The binder covers a patch of helices and adjoining loops on putative odorant-binding protein 56a from Aedini mosquitoes, a surface where several acidic side chains lie near a tryptophan and an arginine. The binder is a nanobody of 121 residues. All structures and outcomes here are computed predictions, not measurements.

Target sequence: MTSIRLLGLIVFAGVLGQCASQISSDDAKKIDDYRKECVELSDVSVESAVKIHSGVEIEDPDWSTKRYVQCFFQKMQFMDENGVMLKDAVVEFFSRIQDESRAKAMVQNCDIQKENPLDTAYAVLVCYQRNKN

Starting nanobody: QVQLVESGGGMVQPGGSLRLSCAASGFNFEWYGMSWVRRAPGKGPEWVSVIHGGGDKTSYADSVEGRFTISRDNAKNTLYLQMNSLKPEDTALYYCARARGLGPRGNPDYWGQGTQVTVSS

This is the structural model for those sequences.
Amino acid sequence: MTSIRLLGLIVFAGVLGQCASQISSDDAKKIDDYRKECVELSDVSVESAVKIHSGVEIEDPDWSTKRYVQCFFQKMQFMDENGVMLKDAVVEFFSRIQDESRAKAMVQNCDIQKENPLDTAYAVLVCYQRNKN
Amino acid sequence: QVQLVESGGGMVQPGGSLRLSCAASGFNFEWYGMSWVRRAPGKGPEWVSVIHGGGDKTSYADSVEGRFTISRDNAKNTLYLQMNSLKPEDTALYYCARARGLGPRGNPDYWGQGTQVTVSS
């Protein structure tokens, strides 16, 4: 019974917590398309993708997991083509869905930079997931 | 600019071995899967192998599985193809390619100029 649409909705449950249902229908469609494109690009497993979108941390994430997150962040315009986080864009997106002061706090608390941008993407995702509450 | 430069081709007898190299520059090598594609005389391109950006997963065409090994060294931005037990039908121009997607074929978006492999008695 688990469908592609369910995976798409789960994408932000791991970050948004109880706010995931407030995503507009236009945003939900874009997010689902980006997810499909990034699965193809990264070859991430279904199991890993479900964990990412459910807010379940993955011990020792493989390349496919990190690339999936990086691809998704780039499609959402949360990360630029060089692997640098676009913090103002992240705040803008999450301010539409939740309280602006919470969105700013999350982004500020998760201002992480790793040497490898793949590691940056996954570390930021995990940090956002921990800050959803 | 993306650059992919193949080397290591040559003439070899059936049953012999060659190791191809591909020097990559102009992009974040580890971010991309990479593939080898070959073009035999009078034929269209044939996918040979693909490797994930981390080097941890690979896939091969049936015609080369068990004989060829794809690998990469991300510290050196270099892709490799070890070719063993070479056959005359392996004669082709071998291209290094950057994979756009990582399905069986990789859907390459950038190609090198190729290196010639000739297997003959």

Numbering runs sequentially along each chain and follows no antibody scheme. In the nanobody's CDR1 loop, Glu30 and Trp31 make backbone hydrogen bonds to the target's Trp63 and Arg67, respectively. In CDR2, His52 hydrogen-bonds to target Asp43 and Ser64, and Lys57 forms a salt bridge with that same aspartate. In CDR3, Leu102 rests against target Asp43 and Trp63. Each variant is built from, and compared with, the best design so far, called the reference.

The Y32Q and G54S variant is predicted to bind the target far worse than the starting design. In the reference, binder Tyr32 grazes target Trp63 and Arg67, and binder Gly54 grazes Trp63. The variant cannot be placed on the target with confidence, and such faint contacts do not explain why.

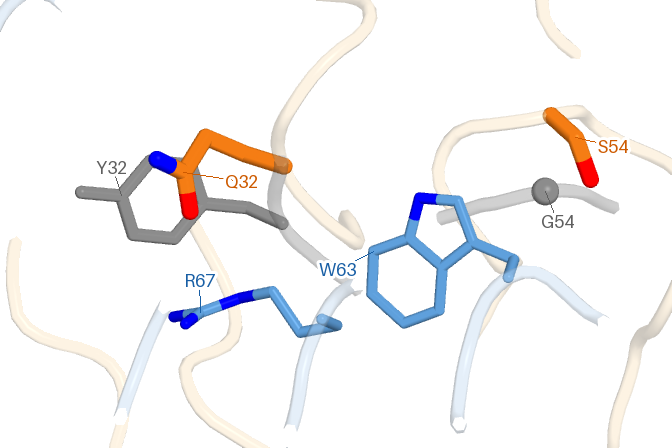
Y32Q and G54S near target Trp63 and Arg67, with old side chains in gray, new ones in orange and target residues in blue. In every panel, a dashed line is a polar contact in that particular model; only those that persist from model to model count as bonds in the text.

After W31N and N107K, the binder is expected to hold the target more tightly than the reference does. Binder Trp31 lies against target Gln70, Pro117 and Leu118; the smaller Asn31 keeps the backbone hydrogen bond to target Arg67 and settles against that arginine instead. In CDR3, Asn107 brushes target Glu40, whereas Lys107 has no lasting contact, and Leu102 loses its backbone hydrogen bond with Glu40. A compact polar side chain may suit the arginine's surroundings, but neither change is tested alone. Both are carried forward.

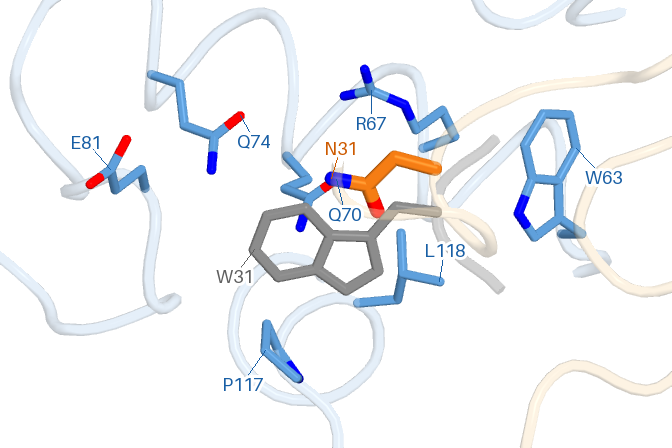
W31N among target residues including Arg67, Gln70, Pro117 and Leu118.

For Y32I with G101N, the computed effect on binding is strongly unfavorable. Binder Tyr32 lightly touches target Leu41, Trp63 and Arg67, while Gly101 in CDR3 just reaches target Glu40. No reliable bound arrangement emerges afterward. The tyrosine or the glycine may help shape its loop, a role that interface contacts would not reveal.

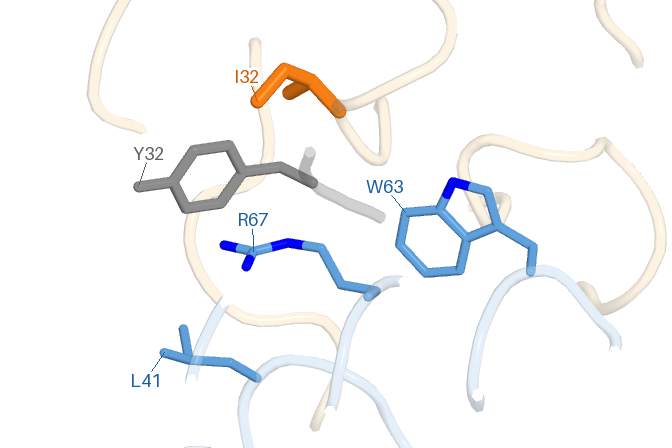
Y32I beside target Leu41, Trp63 and Arg67.

Modeled next are G53R and G54N, which appear to impair binding severely. These adjacent CDR2 glycines both skim target Trp63, and the variant has no dependable placement. Glycine takes up little room and permits backbone turns that other residues resist, so crowding or a distorted loop is a plausible cause.

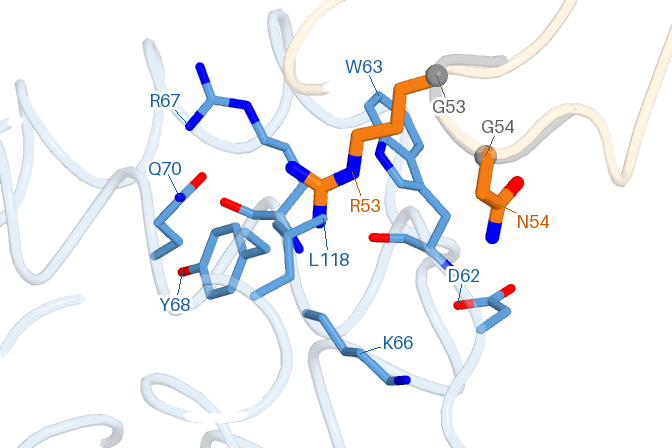
G53R and G54N laid onto the reference pose, near target Asp62, Trp63, Lys66 and Arg67.

Per the model, G53V with L102D probably lowers affinity a great deal. Binder Leu102 nestles against target Ser42, Asp43 and Trp63. An aspartate there would trade a nonpolar surface for a negative charge beside Asp43, while valine adds bulk where binder Gly53 meets Trp63. Both explanations are inferences, since the variant's position on the target is uncertain.

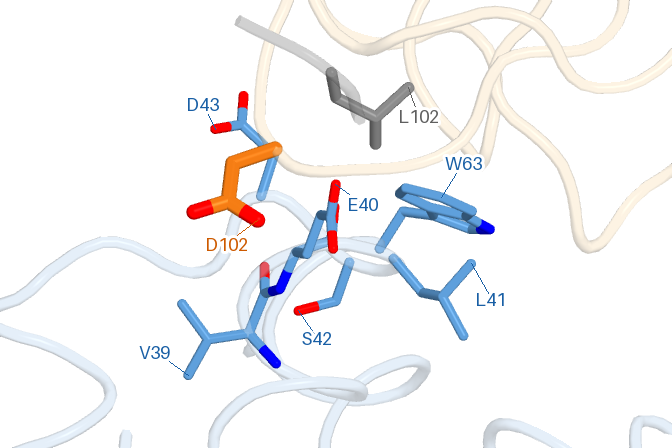
L102D laid onto the reference pose, near target Ser42, Asp43 and Trp63.

Introducing G53I and D56V sharply lowers predicted affinity. Binder Asp56 makes only glancing contact with target Asp62 and Trp63. Removing an acid near another acid could help in principle, but here it comes with a branched side chain at binder position 53, and no convincing complex results.

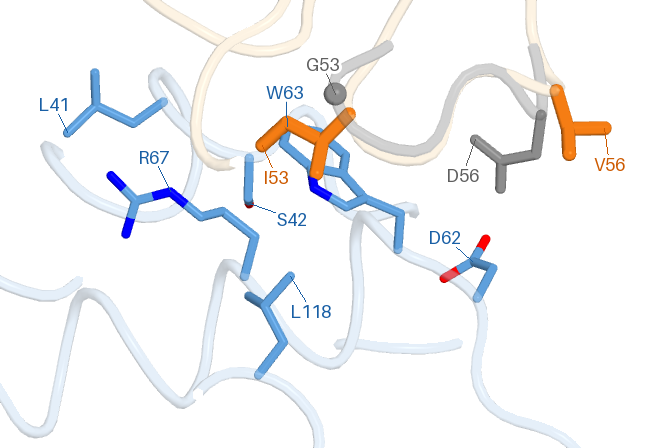
G53I and D56V laid onto the reference pose, near target Asp62, Trp63 and Arg67.

The R100G and G103R variant is predicted to bind the target better. Binder Arg100 only brushes target Glu40 and Leu41, and glycine retains the light touch on Leu41. Binder Gly103 has no stable partner, but Arg103 lies against target Val39 and Asp43, forms a salt bridge with Asp43 and hydrogen-bonds to the backbone of Val44. Binder Leu102 also regains its backbone bond with target Glu40.

Arginine's long stem and positively charged tip seem well matched to this acidic loop, although the glycine at 100 may contribute by letting CDR3 adjust. Both changes join W31N and N107K in the reference.

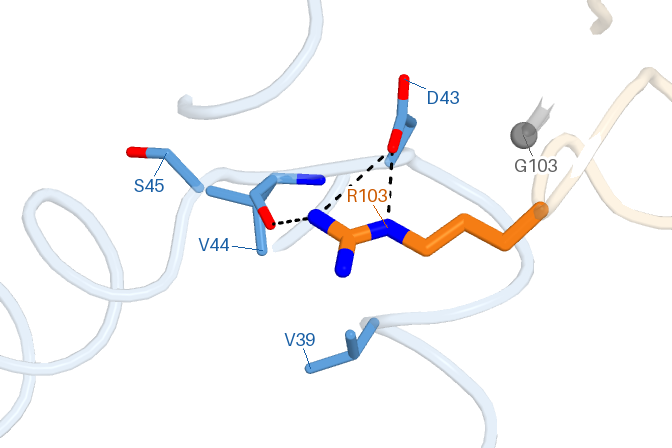
G103R beside target Val39, Asp43, Val44 and Ser45.

After G53M and L102N, the binder is expected to hold on far more loosely than the reference does. Asparagine is close to leucine in size but polar, so it may replace binder Leu102 poorly against target Trp63. Methionine meanwhile needs space that binder Gly53 does not. The variant yields no trustworthy pose in which to check either idea.

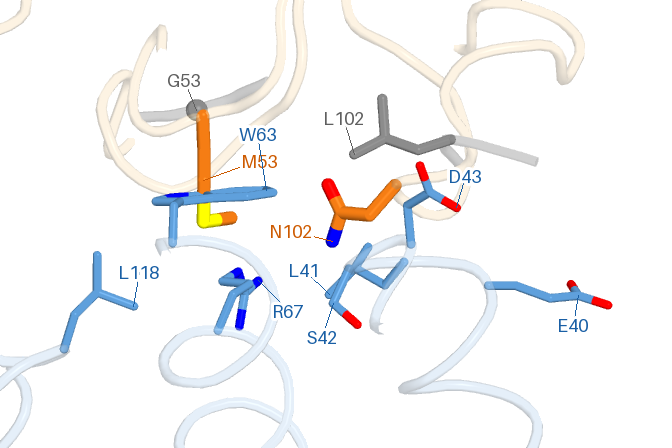
L102N and G53M laid onto the reference pose, near target Ser42, Asp43 and Trp63.

The predicted effect of N31L with G54M is very unfavorable. Leucine removes the polar amide of binder Asn31, which sits against target Arg67, and methionine adds a long side chain near target Trp63. Either could disturb the fit, but the new contacts cannot be reliably assigned.

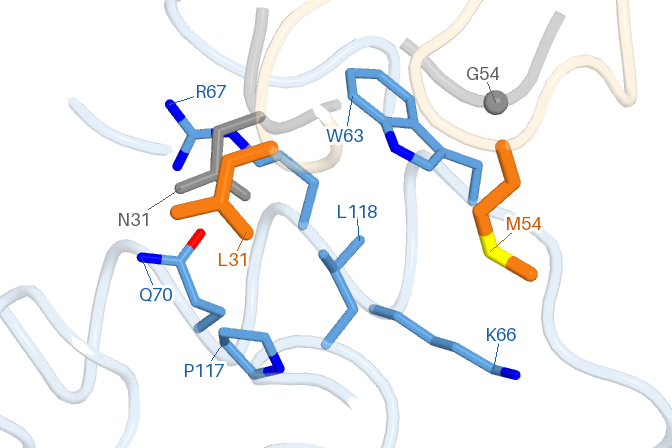
N31L and G54M near target Trp63, Lys66, Arg67 and Gln70.

When E30R and L102I are modeled, they appear to weaken binding greatly. Besides its backbone bond to target Trp63, binder Glu30 hydrogen-bonds to target Asn116 and leans on Leu118. Arginine reverses its charge, while isoleucine keeps binder position 102 nonpolar but branches closer to the backbone. No clear binding mode remains, and the effects of charge and shape cannot be separated.

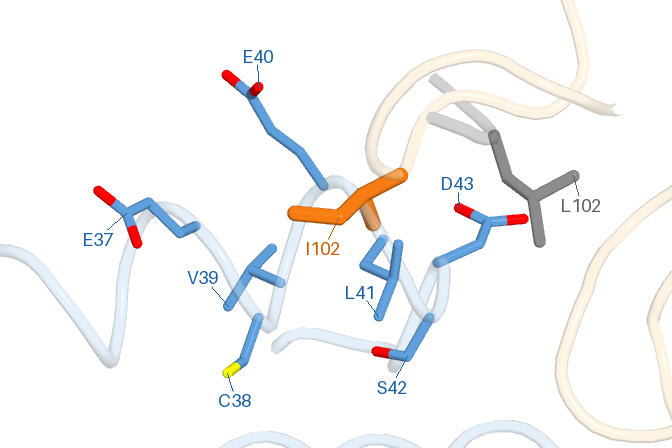
L102I laid onto the reference pose, along the target stretch from Glu37 to Asp43.

According to the model, H52I with R103G probably reduces affinity by a wide margin. Binder His52 fits against target Asp43 and Trp63 and hydrogen-bonds to Asp43 and Ser64. Isoleucine's side chain cannot make those bonds, and glycine cannot supply the salt bridge of binder Arg103. Removing two partners of Asp43 at once may be why the variant finds no settled position.

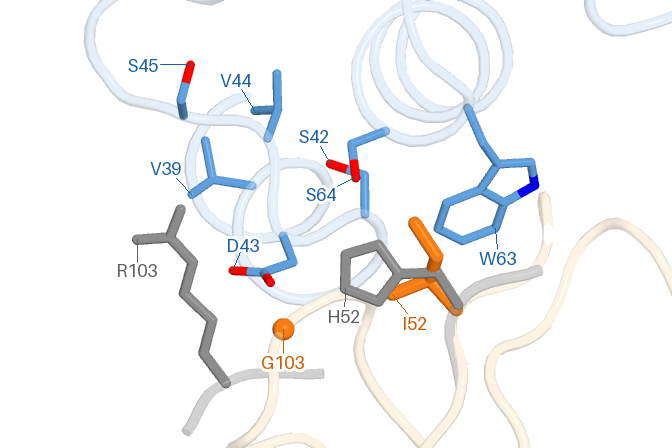
R103G and H52I laid onto the reference pose, near target Asp43, Val44, Trp63 and Ser64.

Introducing G33V and R103K lowers the computed affinity. In CDR1, Val33 presses on target Trp63, which Gly33 only grazes. Binder Lys103, however, keeps none of the arginine's steady contacts, and Leu102 loses both its backbone bond with target Glu40 and its packing against Trp63. Positive charge alone may be insufficient at 103, or the valine may displace the leucine from the tryptophan.

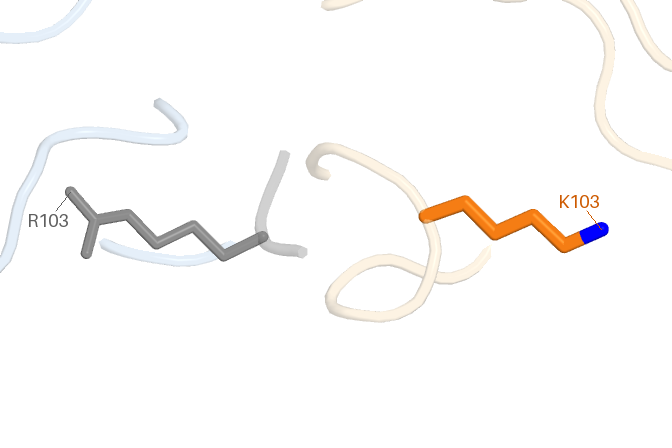
R103K with the reference binder laid onto the new pose, and no target residue near enough to draw.

The G53K and G54I variant is predicted to bind far worse. Two large side chains replace the binder's glycines at the edge of target Trp63, and no credible docking remains. As with G53R and G54N, only the glycine pair is altered, which suggests that this turn needs to stay small or flexible.

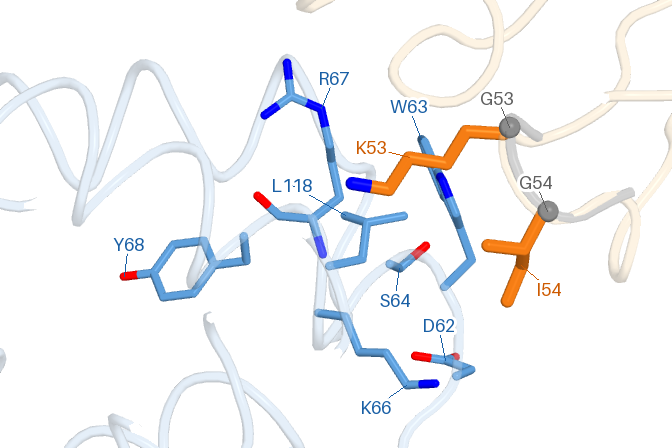
G53K and G54I laid onto the reference pose, near target Asp62, Trp63, Ser64 and Arg67.

After E30F and L102N, the modeled hold on the target is much looser. Binder Phe30 keeps the backbone bond to target Trp63 and lies against Asn116, Pro117 and Leu118, but lacks the hydrogen bond to Asn116. Binder Asn102 merely skims the surface that leucine fits against. Its neighbor Arg103, though unchanged, loses its packing and salt bridge with target Asp43 and its bond to Val44, so the leucine may help position the arginine.

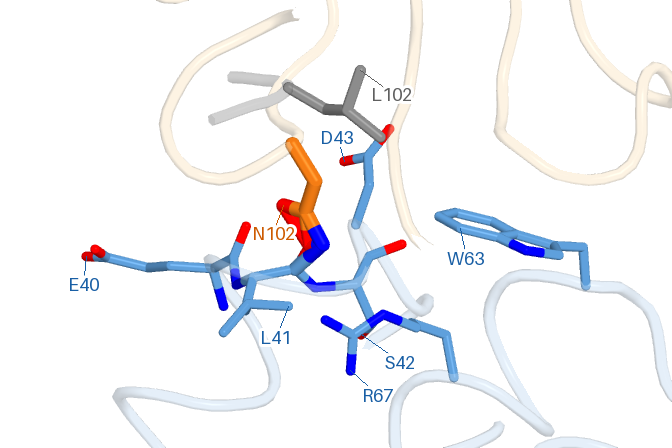
L102N with the reference binder laid onto the new pose, near target Glu40, Ser42, Asp43 and Trp63.

For E30L with R103N, the computed effect is heavily unfavorable. Binder Leu30 retains the backbone bond to target Trp63 and touches Asn116 and Leu118, without the hydrogen bond to Asn116. The short, neutral Asn103 finds no steady partner, and binder Lys57 loses its salt bridge as well. Target Asp43 is thus left without either positive partner, a likely part of the cost.

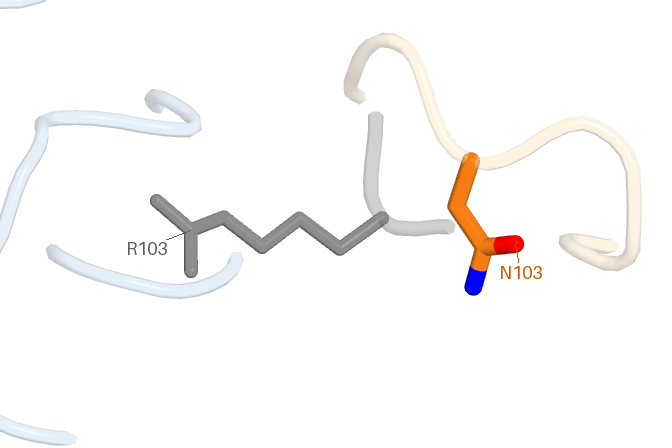
R103N with the reference binder laid onto the new pose, and no target residue within drawing range.

Modeled together, D56N and L102W appear to impair binding severely. Asparagine removes the binder's negative charge near target Asp62, which ought to ease repulsion. Tryptophan, though, may be too bulky for the spot that binder Leu102 occupies against target Ser42, Asp43 and Trp63. The variant's pose is too uncertain to confirm this.

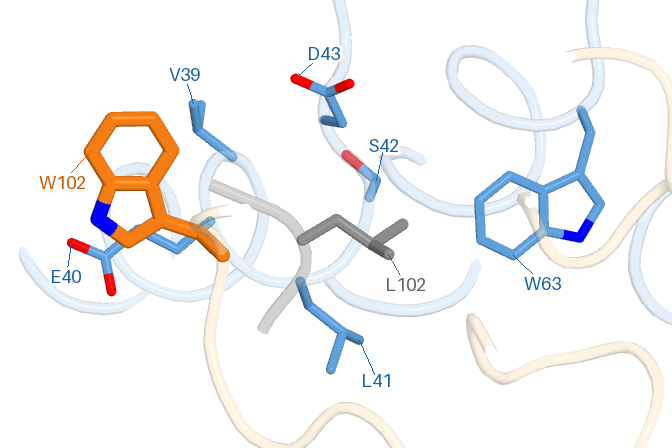
L102W laid onto the reference pose, near target Glu40, Ser42, Asp43 and Trp63.

Per the model, E30R with R103E probably cuts affinity steeply. Both changes reverse a charge. Binder position 30 gives up the glutamate that bonds to target Asn116, and position 103 would face target Asp43 with a like charge in place of a salt bridge. Repulsion is a reasonable guess, though no well-defined complex is obtained.

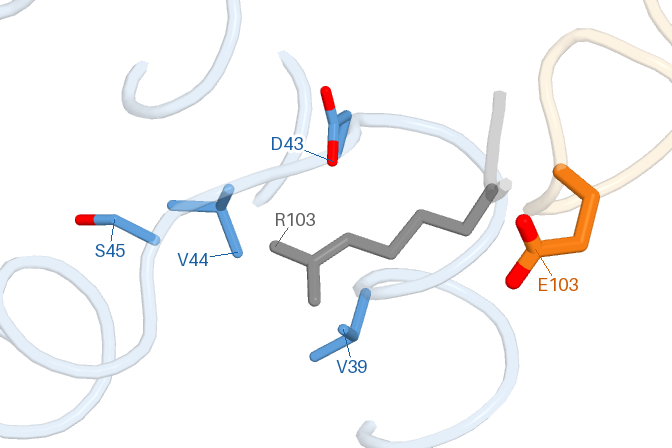
R103E laid onto the reference pose, near target Val39, Asp43, Val44 and Ser45.

The best design overall carries W31N, R100G, G103R and N107K. It is predicted to bind far better than the starting nanobody, with moderate confidence in its modeled interface.

Final nanobody: QVQLVESGGGMVQPGGSLRLSCAASGFNFENYGMSWVRRAPGKGPEWVSVIHGGGDKTSYADSVEGRFTISRDNAKNTLYLQMNSLKPEDTALYYCARAGGLRPRGKPDYWGQGTQVTVSS

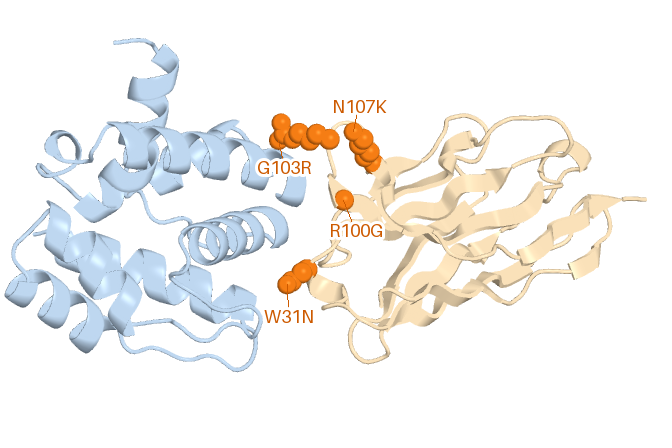
The whole final complex, with the target in pale blue, the binder in pale orange and the side chains that differ from the start as orange spheres.

The predictions favor a binder that surrounds target Asp43 with complementary partners: histidine at 52 for hydrogen bonding, lysine at 57 for a salt bridge, and arginine at 103 for a second salt bridge and a bond to the backbone of target Val44. They favor a medium-sized nonpolar leucine at binder position 102, against target Ser42, Asp43 and Trp63. In CDR1 they favor glutamate at 30, facing target Asn116, and a compact polar asparagine at 31, against target Arg67.

They argue against adding side chains at binder Gly53 and Gly54, replacing Glu30 or Tyr32, altering the shape or polarity of Leu102, and exchanging Arg103 even for lysine. Because every change comes paired with another, these preferences are inferences for any single position. Together they point to positive charge around the target's Asp43 and a small, unencumbered turn beside its Trp63.